Shaping a minibinder for a Helicobacter DUF7768 protein

The target is a DUF7768 domain-containing protein from Helicobacter, or possibly one domain of it. The site stretches from its N-terminal loop, across hydrophobic strand residues, to helices bearing leucines and lysines.

Target sequence: MEEPKLICYVASPVKNILELENYTPKAWQRVMDMAESGCREVKERGYIPLSPVLLFAKVYCEEKQREEALKDGLALLAKCHCFYEVKSAYKSEGVAKEREVAIDLGLALLN

The starting binder, 75 residues in two helices: SEEEEFIERIIRDFKEVIELLRMIMKSIEDSKDDPSFDEEGREEAREIVEEHIEALEEHLEFWEELLREVEEEEN

Backbone model:
Amino acid sequence: MEEPKLICYVASPVKNILELENYTPKAWQRVMDMAESGCREVKERGYIPLSPVLLFAKVYCEEKQREEALKDGLALLAKCHCFYEVKSAYKSEGVAKEREVAIDLGLALLN
Amino acid sequence: SEEEEFIERIIRDFKEVIELLRMIMKSIEDSKDDPSFDEEGREEAREIVEEHIEALEEHLEFWEELLREVEEEEN
């Protein structure tokens, strides 16, 4: 029997990448690639990755949908067991806030 | 037992995440008439969410089987 796994929230930057690269299709691809890389790392460590970036990027891309995406992301974070932050040179206030919430909720920090 | 209670809490967490993802799926489906929403993007988003739900359901089955095994050992 395979060992059962826990759910790990994968936090990665979005806005900082898009603003630096002028919202080009390549900037979006970098956002998605970074989230996918984080999910691969978490999966290799034996956890089930859950990335709000991969889940929401194509659904809540408009400014008016931003508040809903934040609410849904925090609801998901509250049900996860672990937290993983994708390392990057980008300064992300969103990722920093997610980490603070993860700490307040007592999630196990993988890094 | 403490083991059974721990496993039961994990199972509840999985079910709650799956429920949240199904609500997101419904939101995606309900957006079909939104002119600001790209149809190709909507379909791609639906597929991504569905893949996550399927993965979580598969692992939920592993946790549920573990609970049954623990219950058998304690009886």
């Amino acid at each position: 029997m395979e060992e059962p796994k826990l759910i790990c929230y994968v936090a990665s930057p979005v806005k900082n990448i898009l603003e630096l690269e002028n919202y080009t299709p390549k900037a979006w691809q970098r956002v998605m690639d970074m989230a996918e890389s984080g999910c691969r790392e978490v999966k290799e460590r034996g956890y089930i990755p859950l990335s709000p970036v991969l889940l929401f990027a194509k659904v809540y891309c408009e400014e008016k949908q931003r508040e809903e995406a934040l609410k849904d992301g925090l609801a998901l974070l509250a049900k996860c067991h672990c937290f993983y932050e994708v390392k990057s040179a980008y300064k992300s206030e969103g990722v920093a806030k997610e980490r603070e919430v993860a700490i307040d909720l007592g999630l196990a920090l993988l890094n | 037992s403490e083991e059974e209670e721990f496993i039961e809490r994990i199972i509840r967490d999985f079910k709650e995440v799956i429920e949240l993802l199904r609500m997101i799926m419904k939101s995606i489906e309900d957006s079909k008439d939104d002119p600001s929403f790209d149809e190709e993007g909507r379909e791609e988003a639906r597929e991504i969410v569905e893949e996550h739900i399927e993965a979580l359901e598969e692992h939920l089955e592993f946790w549920e089987e573990l609970l049954r095994e623990v219950e058998e050992e304690e009886n």

All structures here are computed, and every statement about binding is a forecast drawn from a model of the interface, not a measurement. Each step makes one or more substitutions in the template, the best design so far.

What does I10N do in the binder's first helix? The design is predicted to bind much more weakly. Isoleucine rests against the target's L6 and H81, whereas asparagine hydrogen-bonds to H81 and leaves L6. The polar bond seems a poor replacement for hydrophobic contact.

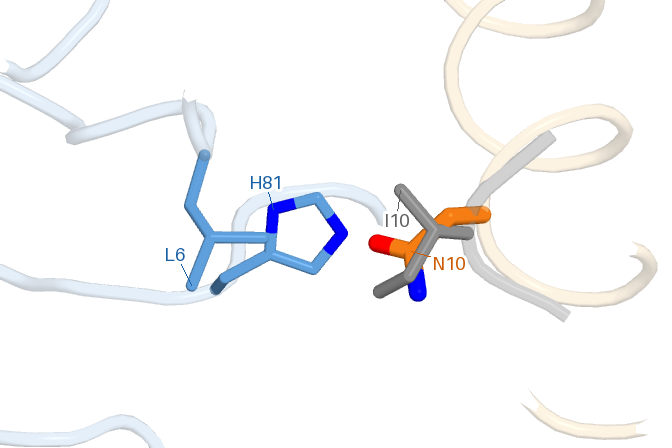
I10N beside target L6 and H81, with the old side chain gray, the new one orange and target residues blue. Dashes in these pictures mark polar contacts in a single prediction; the discussion ignores those that don't recur across predictions.

How does E44S fare in the second helix? Predicted binding is about the same, so the template stays. Serine gives up a salt bridge to target K58, which suggests that this pairing adds little, as is common for charges exposed to water.

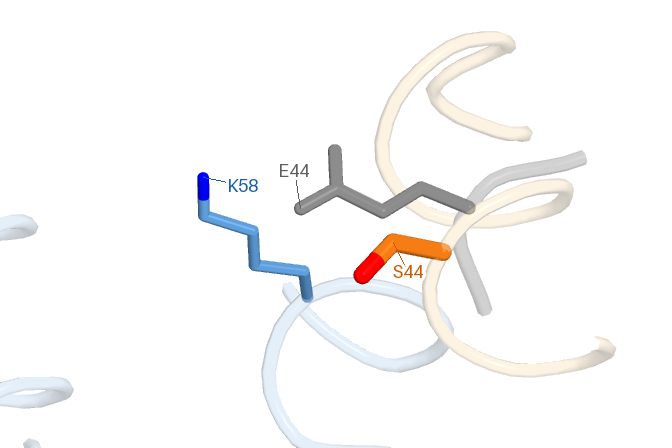
E44S beside target K58.

What about W63P, further along that helix? It is expected to give a far weaker binder. Tryptophan lies across target P4, K5 and L6 and hydrogen-bonds to the K5 backbone. Proline keeps only P4, cannot donate that bond and may also distort the helix.

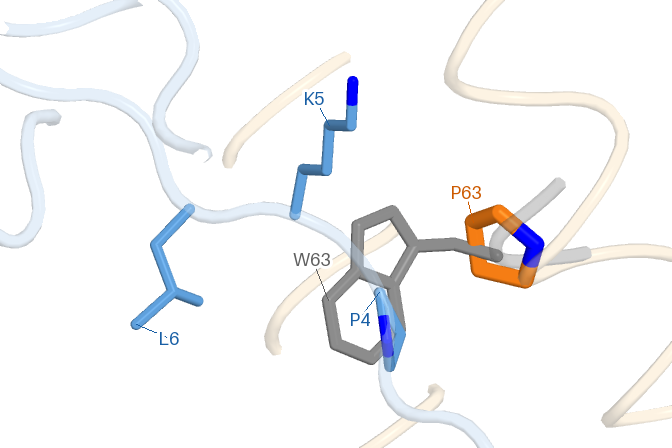
W63P with target P4, K5 and L6.

Does trading one ring for another in H59F matter? This variant is predicted to bind more weakly. Both rings meet target K5 and I48, so the local contacts offer no explanation, although elsewhere the binder's own I48 loses touch with target L55.

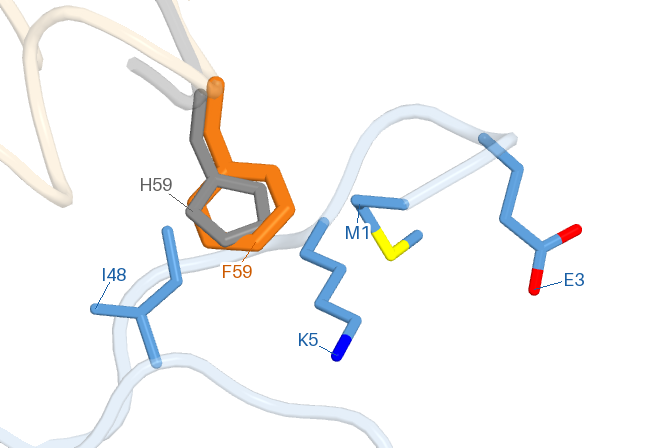
H59F with target M1, E3, K5 and I48.

What happens with F62D? The design is predicted to bind more tightly and becomes the template. Phenylalanine contacts E2 and P4 in the target's N-terminal loop, while aspartate retains only P4. That does not explain the gain; perhaps a polar side chain is more comfortable at this edge of the interface.

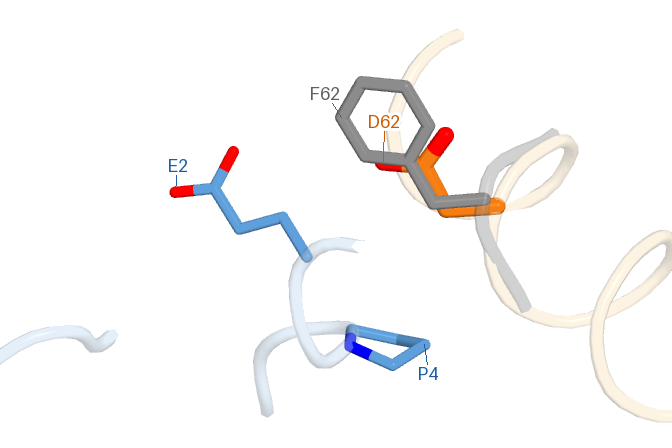
F62D beside target E2 and P4.

And E69D, near the end of the second helix? Expected binding holds level, and the substitution is not kept. Glutamate only grazes target M1, so the shorter aspartate, with no lasting contact, probably has little to lose.

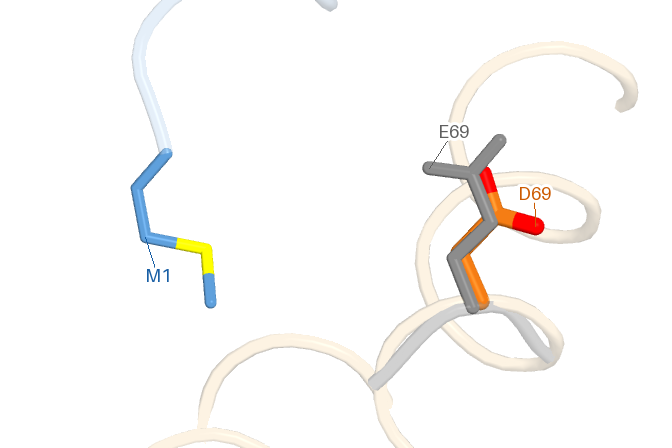
E69D beside target M1.

How does the middle of that helix take L56Q? The result is expected to be a much weaker binder. Leucine sits against I7 and I48 on the target's strands, but glutamine merely skims them. A polar amide is probably ill suited to this greasy surface.

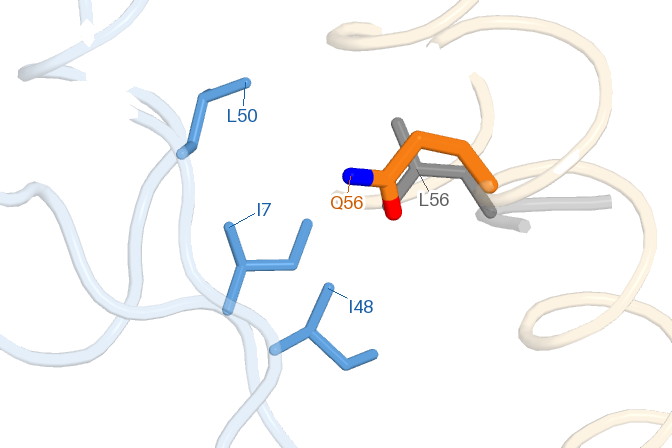
L56Q with target I7, I48 and L50.

What follows from F14I in the first helix? It is predicted to bind far more weakly. Phenylalanine spans target I7, I48 and H81, while isoleucine reaches I7 alone. Both are hydrophobic, so the ring's size and shape appear to be what counts.

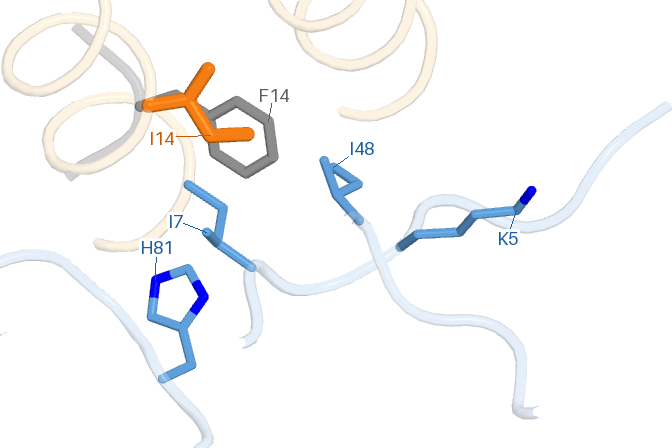
F14I with target K5, I7, I48 and H81.

What if the binder loses a carbon through I48V? Predicted binding hardly moves, and the template keeps isoleucine. Valine still meets target L55 and also touches L54, suggesting that either branched side chain can serve.

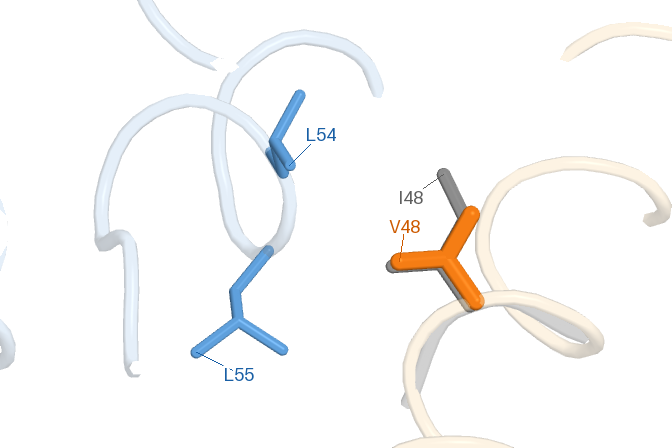
Binder I48V beside target L54 and L55.

How does V17F + V49Q + H59L + L66Q turn out? It is expected to be a far weaker binder. In the template, binder V17 contacts target I7 and K79, V49 brushes L55, H59 meets K5 and I48, and L66 covers M1 and P4. The variant cannot be placed reliably on the target, so its contacts are unknown and no single substitution can be blamed.

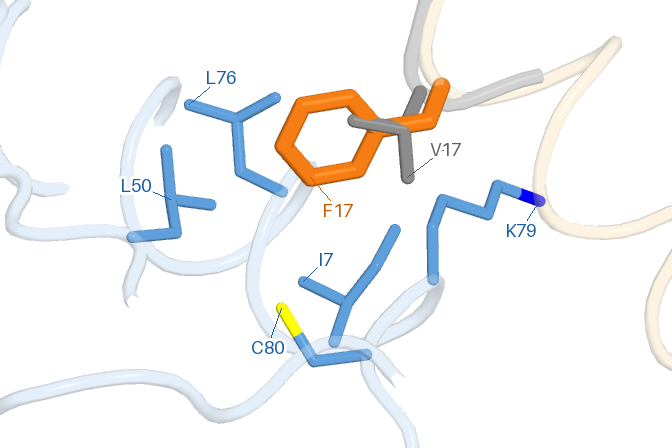
V17F with target I7, L50, L76, K79 and C80.

What does F6R + L66Y do? The pair is predicted to bind more tightly and joins the template. Binder F6 has no stable partner on the target, but arginine forms a salt bridge with target E3. At position 66, tyrosine keeps leucine's contacts with target M1 and P4 and adds E2 and E3. A positive charge and a broad ring both plausibly suit this acidic loop, though their contributions cannot be separated.

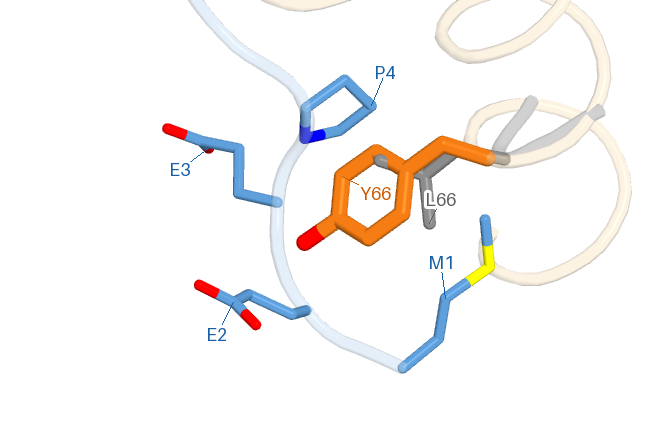
L66Y with target M1, E2, E3 and P4.

Does N75S, at the binder's C-terminus, make a difference? Predicted binding is essentially unchanged, and the template stands. Neither side chain makes lasting contact with the target.

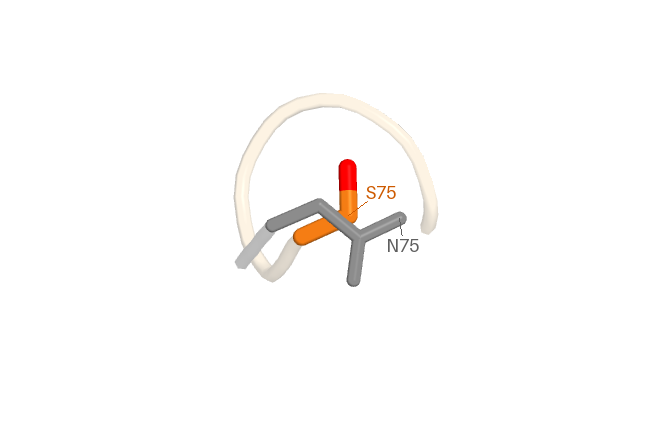
N75S, with no target residue near enough to draw.

What comes of R6H + D13N + H52W + W63M? This design is predicted to bind much more weakly. Histidine at position 6 loses the salt bridge to target E3. Methionine at 63 touches only target M1, abandoning the stretch from E3 to L6 and the backbone hydrogen bond. Binder N13 still bonds to target H81, and W52 adds target L50 and S51 to its L55 contact. The losses along the N-terminal segment are a likely cause, but are not isolated here.

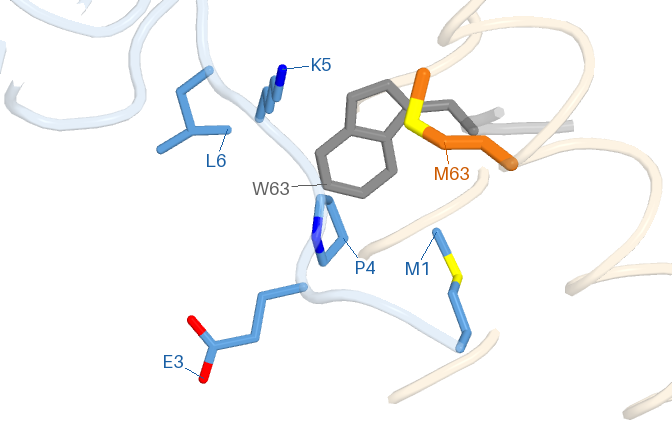
W63M with target M1, E3, P4, K5 and L6.

How about replacing two leucines with L21N + L56V? The design is expected to bind about as well as the template and is not adopted. Asparagine loosens position 21's contact with target L55, and valine only grazes target I7 and I48. New contacts from binder V17, I48 and V49 to target L50, L54 and L55 may compensate. Unlike the earlier glutamine, valine also keeps position 56 nonpolar.

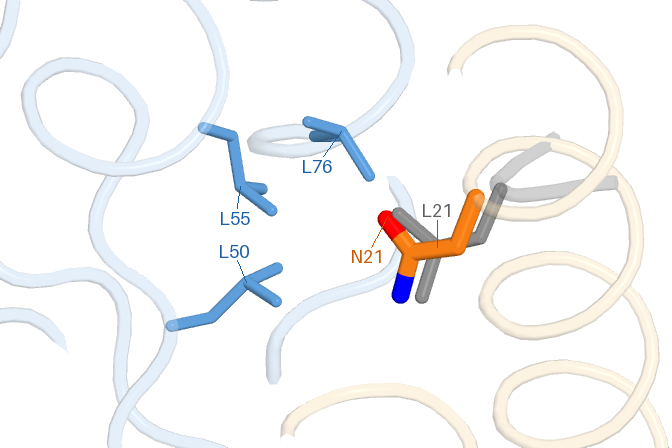
L21N with target L50, L55 and L76.

Where does S27M + W63L lead? To a design expected to be a much weaker binder. Methionine gains contacts with target V59 and Y60, but leucine reaches only M1 and P4 and cannot bond to the K5 backbone. Together with the other variants at binder position 63, this points to tryptophan being hard to replace, even by a helix-friendly residue.

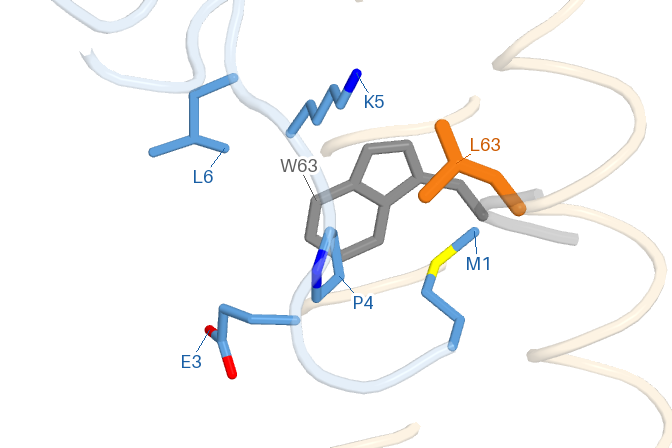
W63L with target M1, E3, P4, K5 and L6.

What is the effect of E16P + V17L + I28V + H52N? The variant is predicted to bind far more weakly. Proline removes the salt bridge to target K79 and may strain the first helix, making it a reasonable suspect. However, leucine at 17 adds target L50 and L76, possibly crowding them, and positions 28 and 52 could also matter despite keeping their contacts with target V59 and L55.

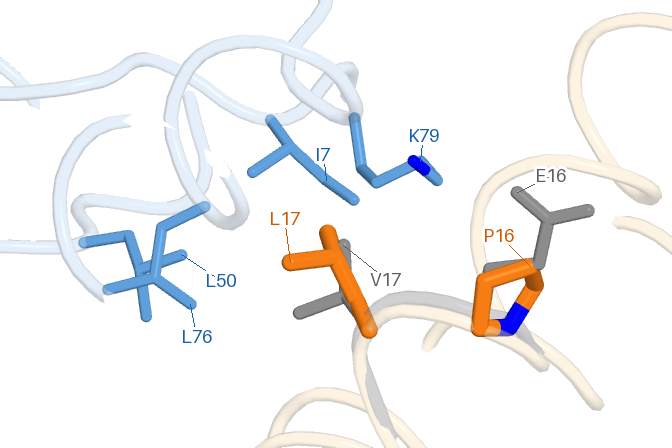
V17L and E16P with target I7, L50, L76 and K79.

And E3K + V17I + F37I + E69Q? Expected binding stays about the same, so none is carried forward. Lysine ends a close approach between the binder's E3 and the target's E3, and isoleucine at 17 adds target L50 and C80. Position 37 keeps target V59 but loses Q65, while position 69 stays against M1. Small gains and losses may cancel.

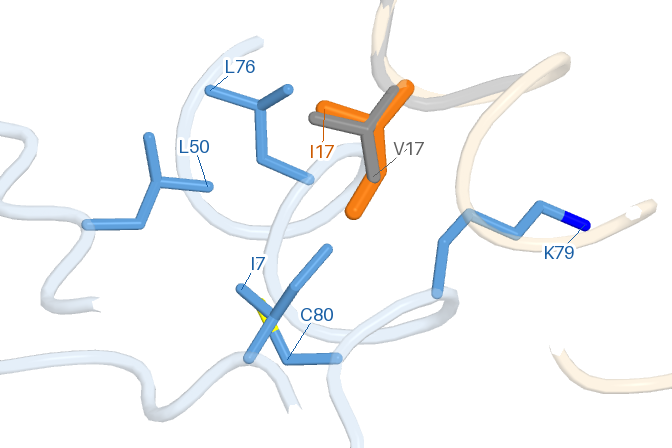
V17I with target I7, L50, L76, K79 and C80.

How does E16D + G41D + A45S + E73A compare? It is expected to be a stronger binder and becomes the template. Aspartate at 16 preserves the salt bridge to target K79, and aspartate at 41 makes a new one to K58, which glycine scarcely reaches. Serine at 45 trades alanine's contact with K58 for a hydrogen bond to the backbone of target L55. Position 73 has no regular target contact either way, while binder S27 gains a hydrogen bond to target Y60. The new polar links probably help, but the credit belongs to the group.

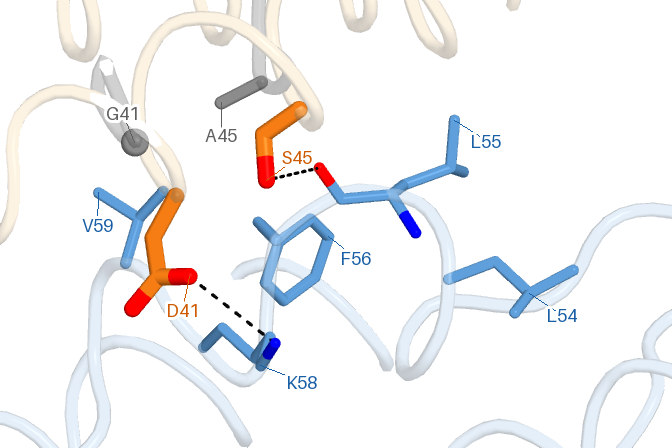
A45S and G41D with target L54, L55, F56, K58 and V59.

What does S36N change in the binder's connecting loop? Predicted binding is much the same, and serine stays. Serine lightly brushes target E62 and Q65, while asparagine settles against E62 without evident benefit.

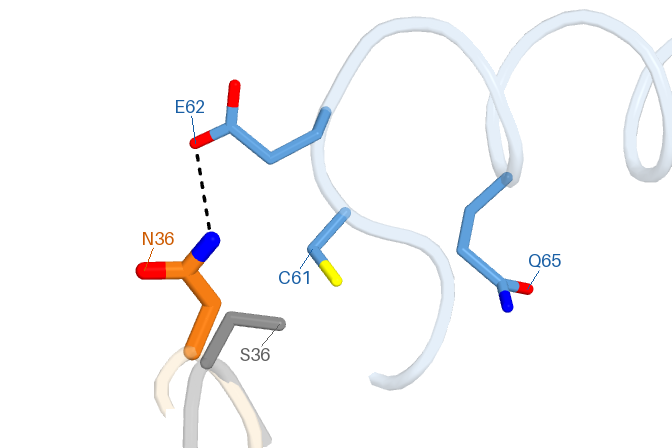
S36N with target C61, E62 and Q65.

The best design overall carries F6R + E16D + G41D + A45S + F62D + L66Y + E73A. It is predicted to bind far more tightly than the start, and its interface is modelled with confidence.

Final sequence: SEEEERIERIIRDFKDVIELLRMIMKSIEDSKDDPSFDEEDREESREIVEEHIEALEEHLEDWEEYLREVEEAEN

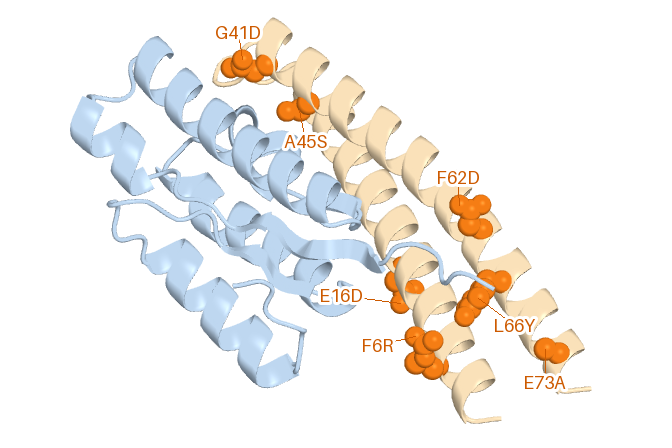
The final complex, with the target pale blue, the binder pale orange and side chains that differ from the start as orange spheres.

What does this target want from a binder? The predictions favor a nonpolar center: binder I10 against target L6, the F14 ring across target I7, I48 and H81, and a hydrophobic residue at 56. Above all, they favor tryptophan at 63, which covers the target's N-terminal segment and bonds to its K5 backbone. Nearby, they prefer histidine at binder position 59 and aspartate at 62 over phenylalanine.

Around that center, the favored combinations match the target's polar groups, though the evidence comes from grouped substitutions. Binder R6 and Y66 meet the acidic N-terminal loop, D16 and D41 pair with target K79 and K58, and S45 bonds to the target's L55 backbone. Binder positions 36, 44, 48, 69 and 75 tolerate the changes tried. The predictions argue against polar amides at 10 or 56, smaller side chains at 14 or 63, and proline within either helix.